Scientist: The target is a 2Fe-2S iron-sulfur cluster-binding protein from Alphaproteobacteria: MKVTFELADGTEIKTDAGAGMTLKDVALAASVPNITGDCGGNLSCATCHVVVPEDWVEKVGGPGEIEDEMLDVTMAPREATSRLSCQIEITEALDGLRVRVPE

The starting binder is a nanobody: QVQLVESGGGSVQAGGSLRLSCVASGDTSSIKNMGWFRQAPGKEREGVAALEVKYELPYYADSVKGRFTVSLDNAKNTVYLQMNSLKPEDTALYYCAAVLRLGKFPLRPEEYDYWGQGTQVTVSA

A model of the two together, with the target as the first chain:
Amino acid sequence: MKVTFELADGTEIKTDAGAGMTLKDVALAASVPNITGDCGGNLSCATCHVVVPEDWVEKVGGPGEIEDEMLDVTMAPREATSRLSCQIEITEALDGLRVRVPE
Amino acid sequence: QVQLVESGGGSVQAGGSLRLSCVASGDTSSIKNMGWFRQAPGKEREGVAALEVKYELPYYADSVKGRFTVSLDNAKNTVYLQMNSLKPEDTALYYCAAVLRLGKFPLRPEEYDYWGQGTQVTVSA
Repeated sequence: MKVTFELADGTEIKTDAGAGMTLKDVALAASVPNITGDCGGNLSCATCHVVVPEDWVEKVGGPGEIEDEMLDVTMAPREATSRLSCQIEITEALDGLRVRVPE
Repeated sequence: QVQLVESGGGSVQAGGSLRLSCVASGDTSSIKNMGWFRQAPGKEREGVAALEVKYELPYYADSVKGRFTVSLDNAKNTVYLQMNSLKPEDTALYYCAAVLRLGKFPLRPEEYDYWGQGTQVTVSA
């Protein structure tokens, strides 16, 4: 699957992702800035913040209750389609996904 | 407890428009998601459009994207479904649904606890 990270300065990081990876795993493998995932995806930190395009929210899904609480403490301000990338599993339905990395 | 009452259904010719309304009452301040679902005879209930209430973030089924618009009037506790460019395939009983918790996939019927009785939409060729 093809996944693109769009940085705040307009730079794009284009990646290849395997099924079963999380979006955070893909970002770490590609050394995407501002995505560190300090807690390993346990929803005890907010260091893997991405913003999902509105036309992708149906396929990506929304946050659950715990993720929703953690999104309020991200370094960059939360937006309507903010997600923690550790909670987004890569599937074939997400081929071509583009996300923005805030900050 | 939440009660939902749909209205606005009817018969139109293909290419026409209808606007559905769903008025919520009861514990409306706790609603997290509201959605529109439909069921044609012999088929399973399917998600059409939904809103995550906090950000008024819309979700659309691929079959209706670009043609239908979901919106919310918080002051009236009312969710709307504007249906444009209607096709015979849109013929179904349309239900409003609500839930008091966030769900990952707001277009899935199993995410919802409260349901209206439905309003019929019939689109003739």

All structures and outcomes here are computed rather than measured.

Numbering each chain sequentially, the first variant has binder edits Y59->R and K104->Y. Y59 in CDR2 rests against target V57 and E58. K104 in CDR3 makes a backbone-to-backbone hydrogen bond with target G62, near the target's likewise positive R83. What happens?

Colleague: The modelled interaction gets much weaker, with no reliable binding pose. Either edit could be responsible, and the starting design remains our reference.

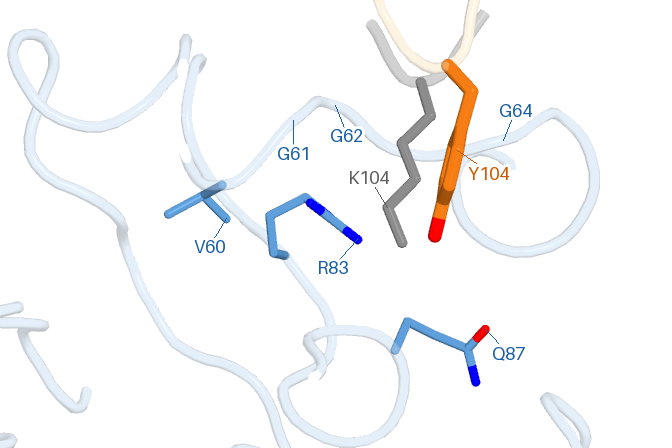
K104->Y overlaid on the reference pose near target G61, G62 and R83, with the old side chain gray, the new orange and target residues blue. Only one of the repeated predictions is pictured each time, with dashes for its possible hydrogen bonds; the discussion ignores those that don't recur across predictions.

Scientist: What about Y55->S with F105->L? Y55 touches target R78 and A80, and F105 lies against target G61.

Colleague: That is predicted to be strongly deleterious. The binder cannot be placed reliably, perhaps because one or both rings supply needed contact surface.

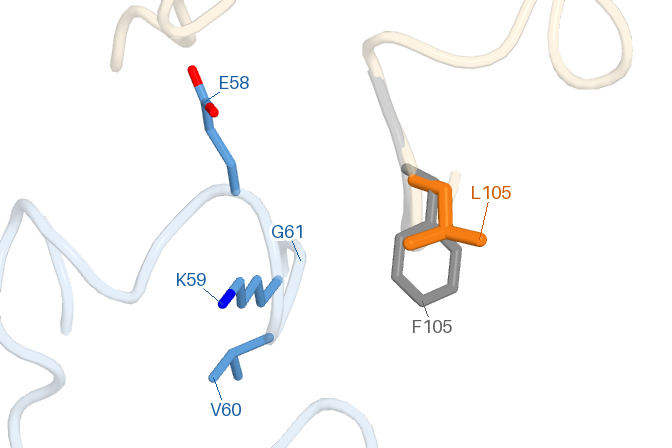
F105->L beside target V60 and G61.

Scientist: Suppose Y55->A comes with Y59->F, trimming the side chain at target R78 and A80 and removing a hydroxyl by target V57 and E58?

Colleague: The pair is computed to be unfavorable. F59 keeps both partners, but A55 reaches only A80, and binder L57 loses target E54. The reduced packing may explain it, though the missing hydroxyl could also matter.

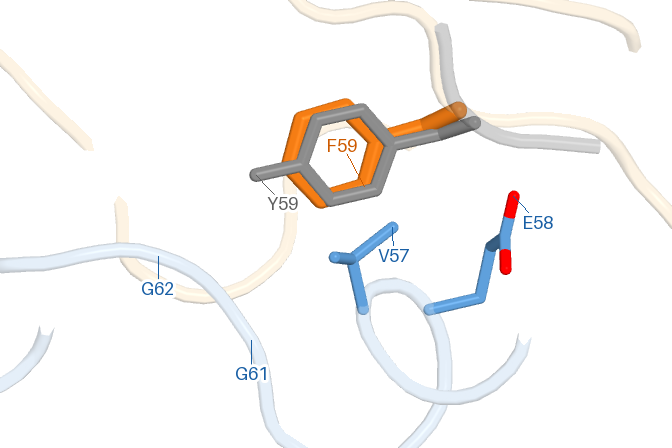
Y59->F beside target V57 and E58.

Scientist: And Y59->T with L107->F? Y59 covers target V57 and E58, while L107 only grazes E58.

Colleague: This is expected to be a much weaker binder, with no dependable pose. Threonine may be too short to replace the ring, but its effect is not isolated.

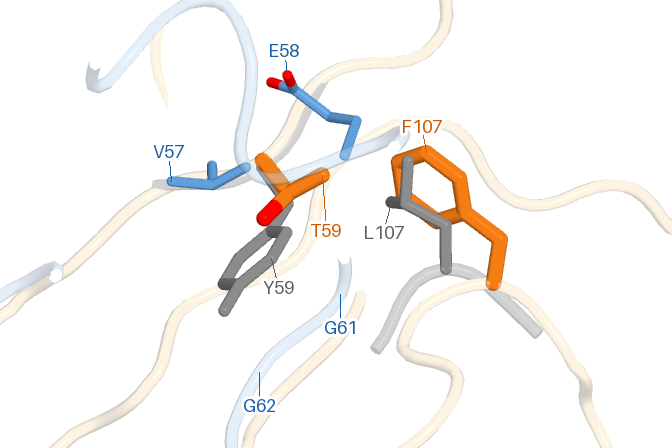
Y59->T and L107->F overlaid on the reference pose near target V57 and E58.

Scientist: Next come M34->L and K104->Q. M34 in CDR1 has no consistent target contact, and K104 bonds to target G62 near R83.

Colleague: The modelled interaction gets stronger, and this becomes the reference. Q104 keeps the backbone bond and adds packing against target G61, while L34 makes no consistent contact either. Removing a positive charge near R83 plausibly eases repulsion, although L34 could contribute indirectly.

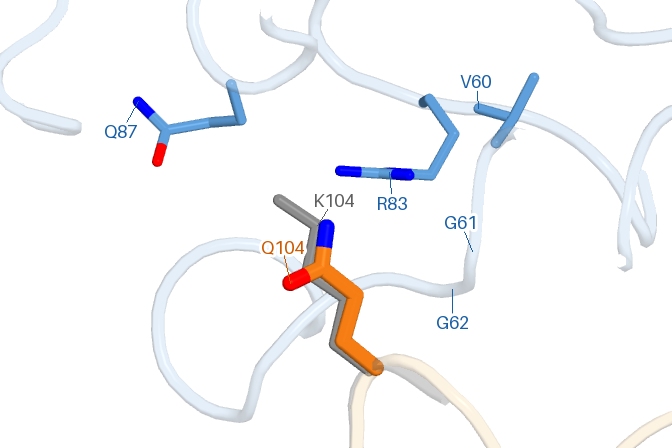
K104->Q beside target G61, G62 and R83.

Scientist: How do Y55->Q and L102->R fare? Y55 touches target R78 and A80. L102 in CDR3 contacts target E65 and D68, with a backbone hydrogen bond to E65.

Colleague: Together they are predicted to be beneficial, so both join the reference. R102 keeps those contacts, extends over target P63 and G64, and forms a salt bridge with D68. Binder K54 also gains packing against D68, while Q55 touches only A80 and binder L57 loses target E54. A long, positive side chain probably suits this acidic patch, though the credit belongs to the pair.

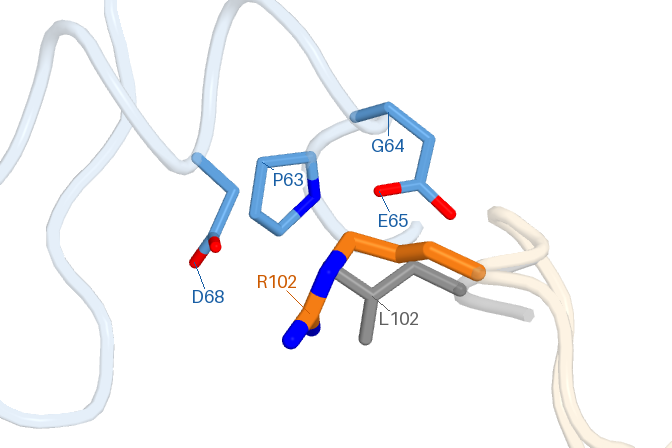
L102->R beside target P63, G64, E65 and D68.

Scientist: Now take Y59->W, at target V57 and E58, with R102->S, at the salt bridge to target D68.

Colleague: That is computed to be highly unfavorable, leaving the pose uncertain. Serine cannot form the salt bridge, and tryptophan may be too bulky for the tyrosine's place.

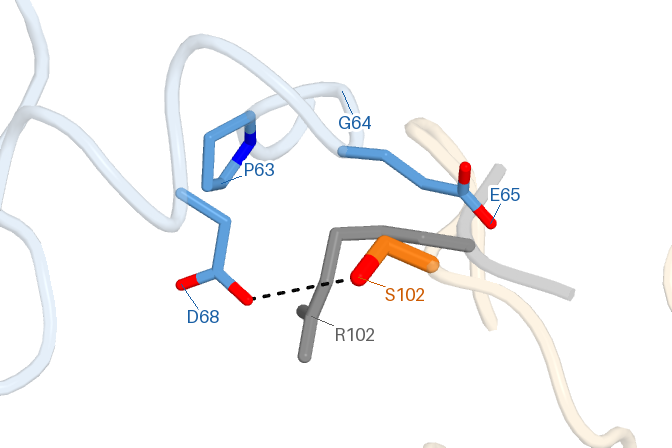
R102->S beside target P63, G64, E65 and D68.

Scientist: What of P58->V and Y59->Q? P58 just brushes target V57 and E58, where Y59 packs.

Colleague: The modelled interaction gets far weaker, and no trustworthy pose emerges. Losing the ring, or the proline's backbone restraint, may unsettle this stretch.

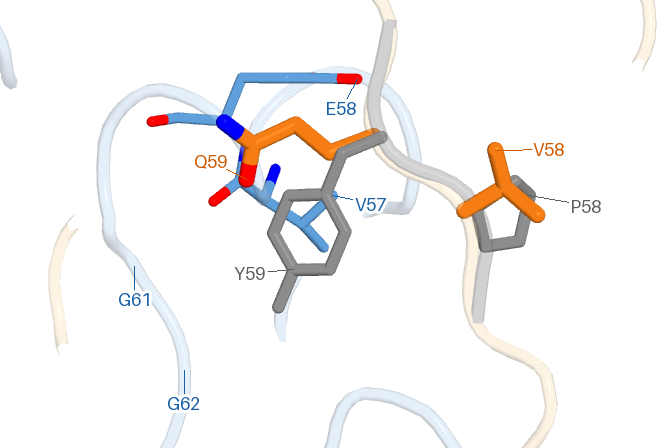
P58->V and Y59->Q overlaid on the reference pose near target V57 and E58.

Scientist: Consider L57->T with Y59->H. L57 touches target T81, and Y59 meets target V57 and E58.

Colleague: They are predicted to be very harmful. Without a reliable pose, I can only infer that smaller, more polar side chains cover these surfaces poorly.

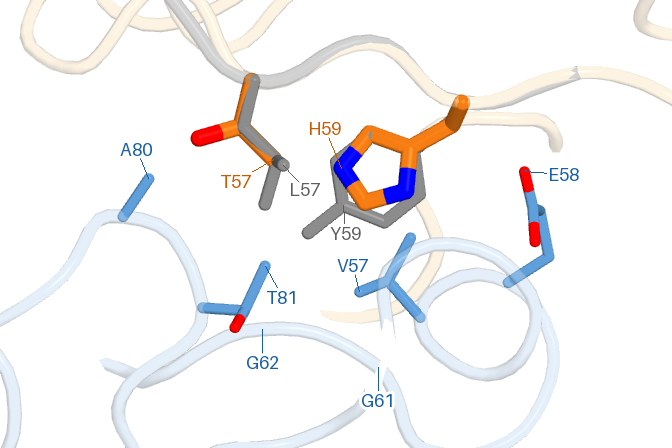
L57->T and Y59->H overlaid on the reference pose near target V57, E58 and T81.

Scientist: And G103->V with Q104->P? G103 skims target P63, while Q104 in this reference both packs against and bonds to target G62.

Colleague: This variant is expected to be a weaker binder. P104 keeps the backbone bond, V103 has no consistent contact, and binder F105 gains target V60. Those contacts don't explain the decline; restricted loop geometry might.

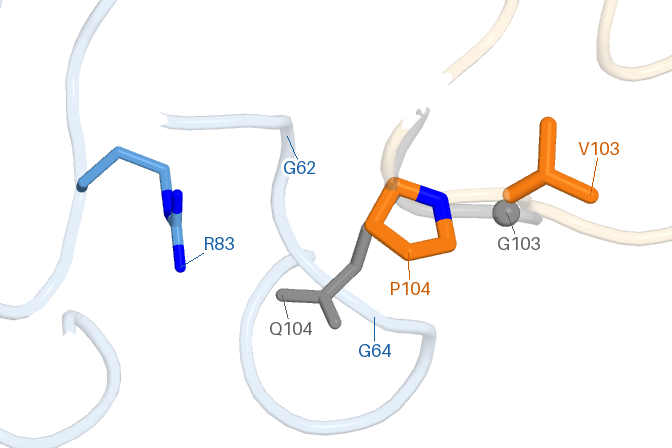
G103->V and Q104->P beside target G62, G64 and R83.

Scientist: What if K54->A accompanies Y59->H? K54 forms salt bridges with target D68 and D72, near the target's positive R78. Y59 rests on target V57 and E58.

Colleague: The combination is predicted to be strongly deleterious, with no convincing placement. Alanine gives up the salt bridges, which may hurt, but histidine at 59 could also be responsible.

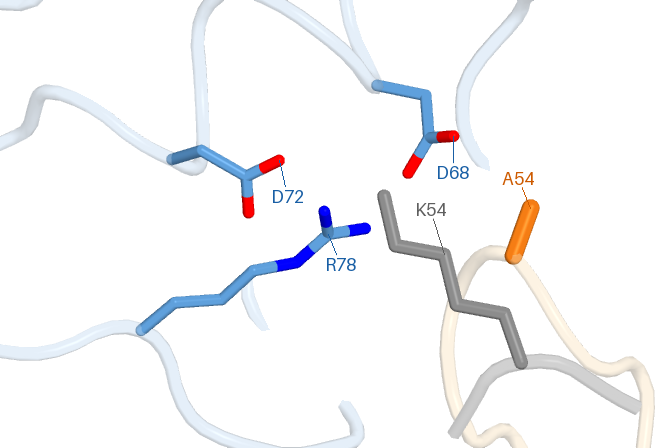
K54->A beside target D68, D72 and R78.

Scientist: How about Y59->D, at target V57 and E58, with F105->Y, at target G61?

Colleague: The modelled interaction gets much weaker, and the pose is unresolved. Aspartate removes the ring and may repel E58. The added hydroxyl at 105 cannot be judged separately.

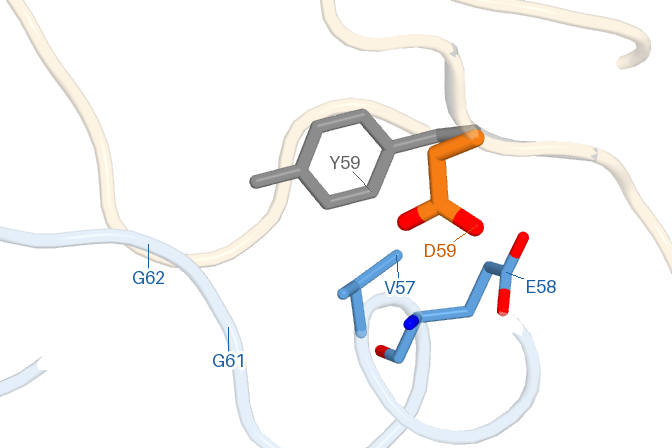
Y59->D overlaid on the reference pose near target V57 and E58.

Scientist: Take L57->I with P58->V. L57 contacts target T81, and P58 lightly touches target V57 and E58.

Colleague: These are computed to be unfavorable. Yet I57 keeps T81 and adds target A80, V58 grazes the same residues, and binder Q55 gains target R78. The contacts don't account for this result.

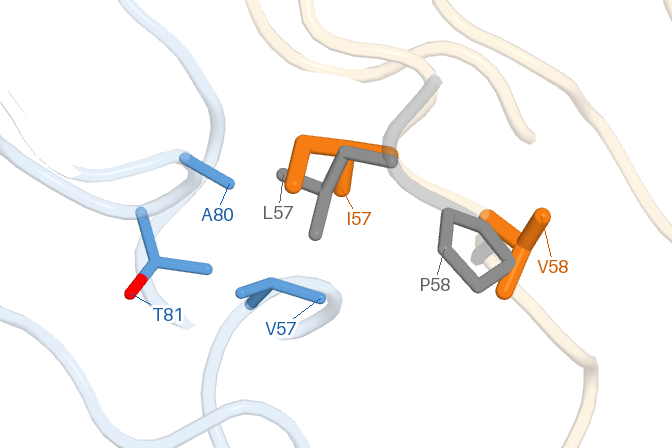
L57->I and P58->V beside target V57, A80 and T81.

Scientist: And Y59->I with L107->K? Y59 lies against target V57 and E58, and L107 hardly reaches E58.

Colleague: A far weaker binder is expected, with no settled pose. Isoleucine is hydrophobic but branched, so the flat shape of tyrosine may matter. The new lysine could also interfere.

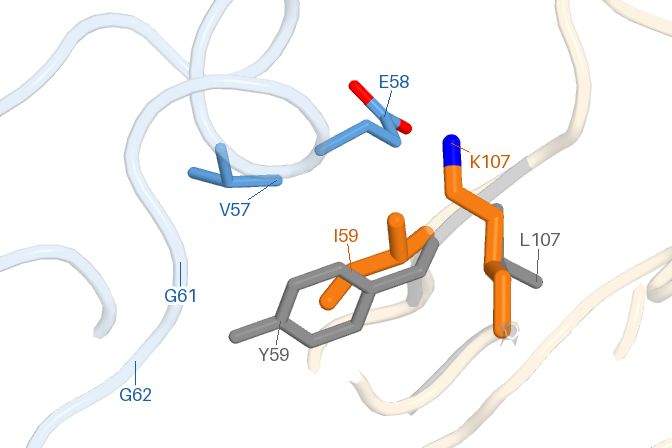
Y59->I and L107->K overlaid on the reference pose near target V57 and E58.

Scientist: What follows from K54->H and Q104->N? K54 pairs with target D68 and D72, and Q104 bonds to target G62.

Colleague: They are predicted to be very harmful, and the binder's placement is unclear. Histidine is shorter and mostly uncharged, so it probably loses the salt bridges. Asparagine may also fit differently.

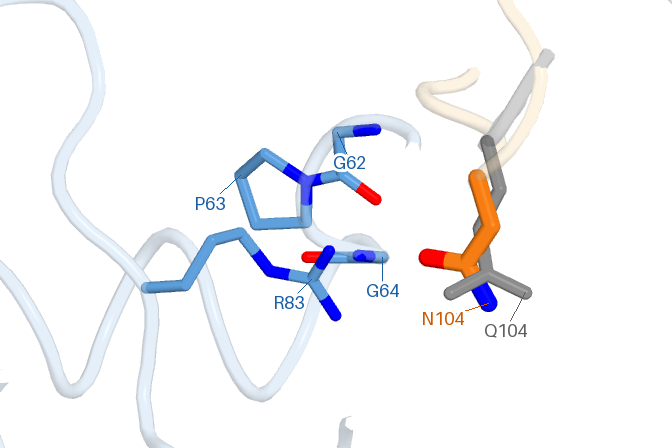
Q104->N beside target G62, P63, G64 and R83.

Scientist: Then R101->H with Q104->L? R101 only brushes target E65, while Q104 sits against target G62.

Colleague: This pair is computed to be highly unfavorable, without a dependable pose. Leucine may suit the polar surroundings poorly, or R101 may offer longer-range attraction to the acidic surface.

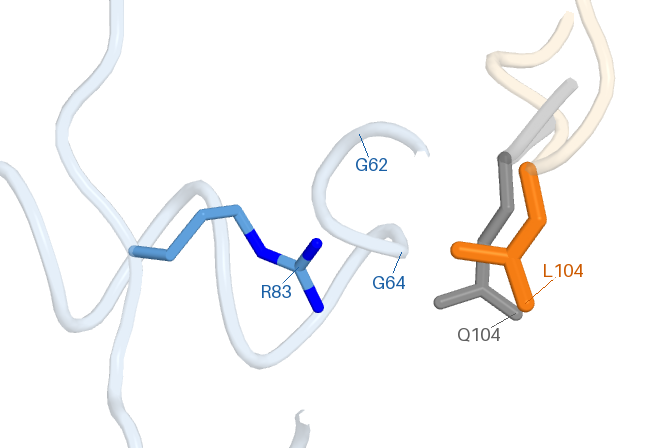
Q104->L overlaid on the reference pose near target G62, G64 and R83.

Scientist: And R102->L with Q104->L? R102 spans target P63 to E65 and pairs with D68, and Q104 contacts target G62.

Colleague: The modelled interaction gets far weaker, with no reliable pose. Leucine at 102 forfeits the salt bridge but allows a pose in earlier designs, which suggests that L104 shares the blame.

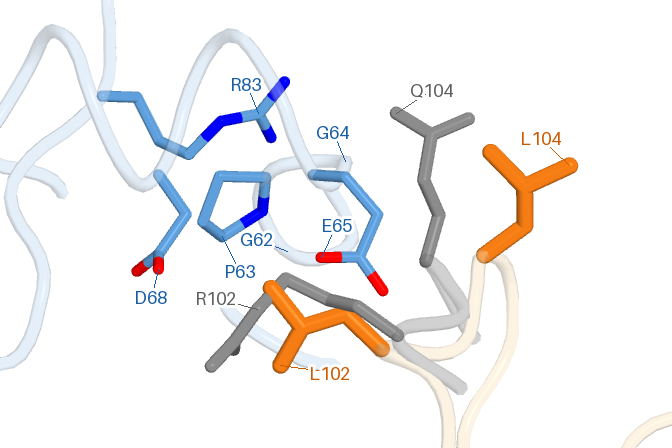
R102->L and Q104->L overlaid on the reference pose near target G62, E65, D68 and R83.

Scientist: Which design is best overall?

Colleague: The reference carrying M34->L, Y55->Q, L102->R and K104->Q. It is expected to be a much stronger binder than the start, with moderate confidence in its modelled interface.

Its sequence is: QVQLVESGGGSVQAGGSLRLSCVASGDTSSIKNLGWFRQAPGKEREGVAALEVKQELPYYADSVKGRFTVSLDNAKNTVYLQMNSLKPEDTALYYCAAVLRRGQFPLRPEEYDYWGQGTQVTVSA

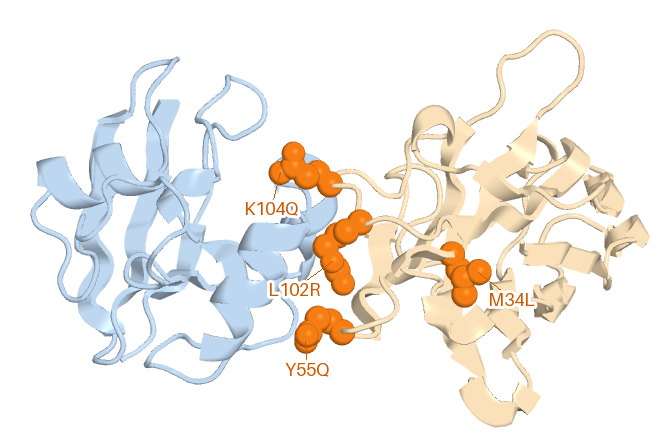
The whole final complex, with the target pale blue, the binder pale orange and side chains that differ from the start as orange spheres.

Scientist: So what does this target want from a binder?

Colleague: The predictions favor long, positive side chains facing its acidic residues: binder R102 at target D68, binder K54 at D68 and D72, and framework K65 at target E58. Near target R83, they favor neutral, polar glutamine at binder position 104. Backbone hydrogen bonds tie binder Y60, R102 and Q104 to target E58, E65 and G62, respectively.

For packing, they favor keeping binder Y59 against target V57 and E58, binder L57 against T81, and binder F105 against G61. Among the replacements at 59, only phenylalanine appears in a variant with a reliable pose, suggesting a need for a ring of that shape. Binder position 55 can manage with glutamine against target A80.

The predictions argue against replacing Y59, removing the charges at 54 and 102, putting leucine at 104, or disturbing the binder's P58 and G103. Since the edits all come in pairs, each preference at a single position remains an inference.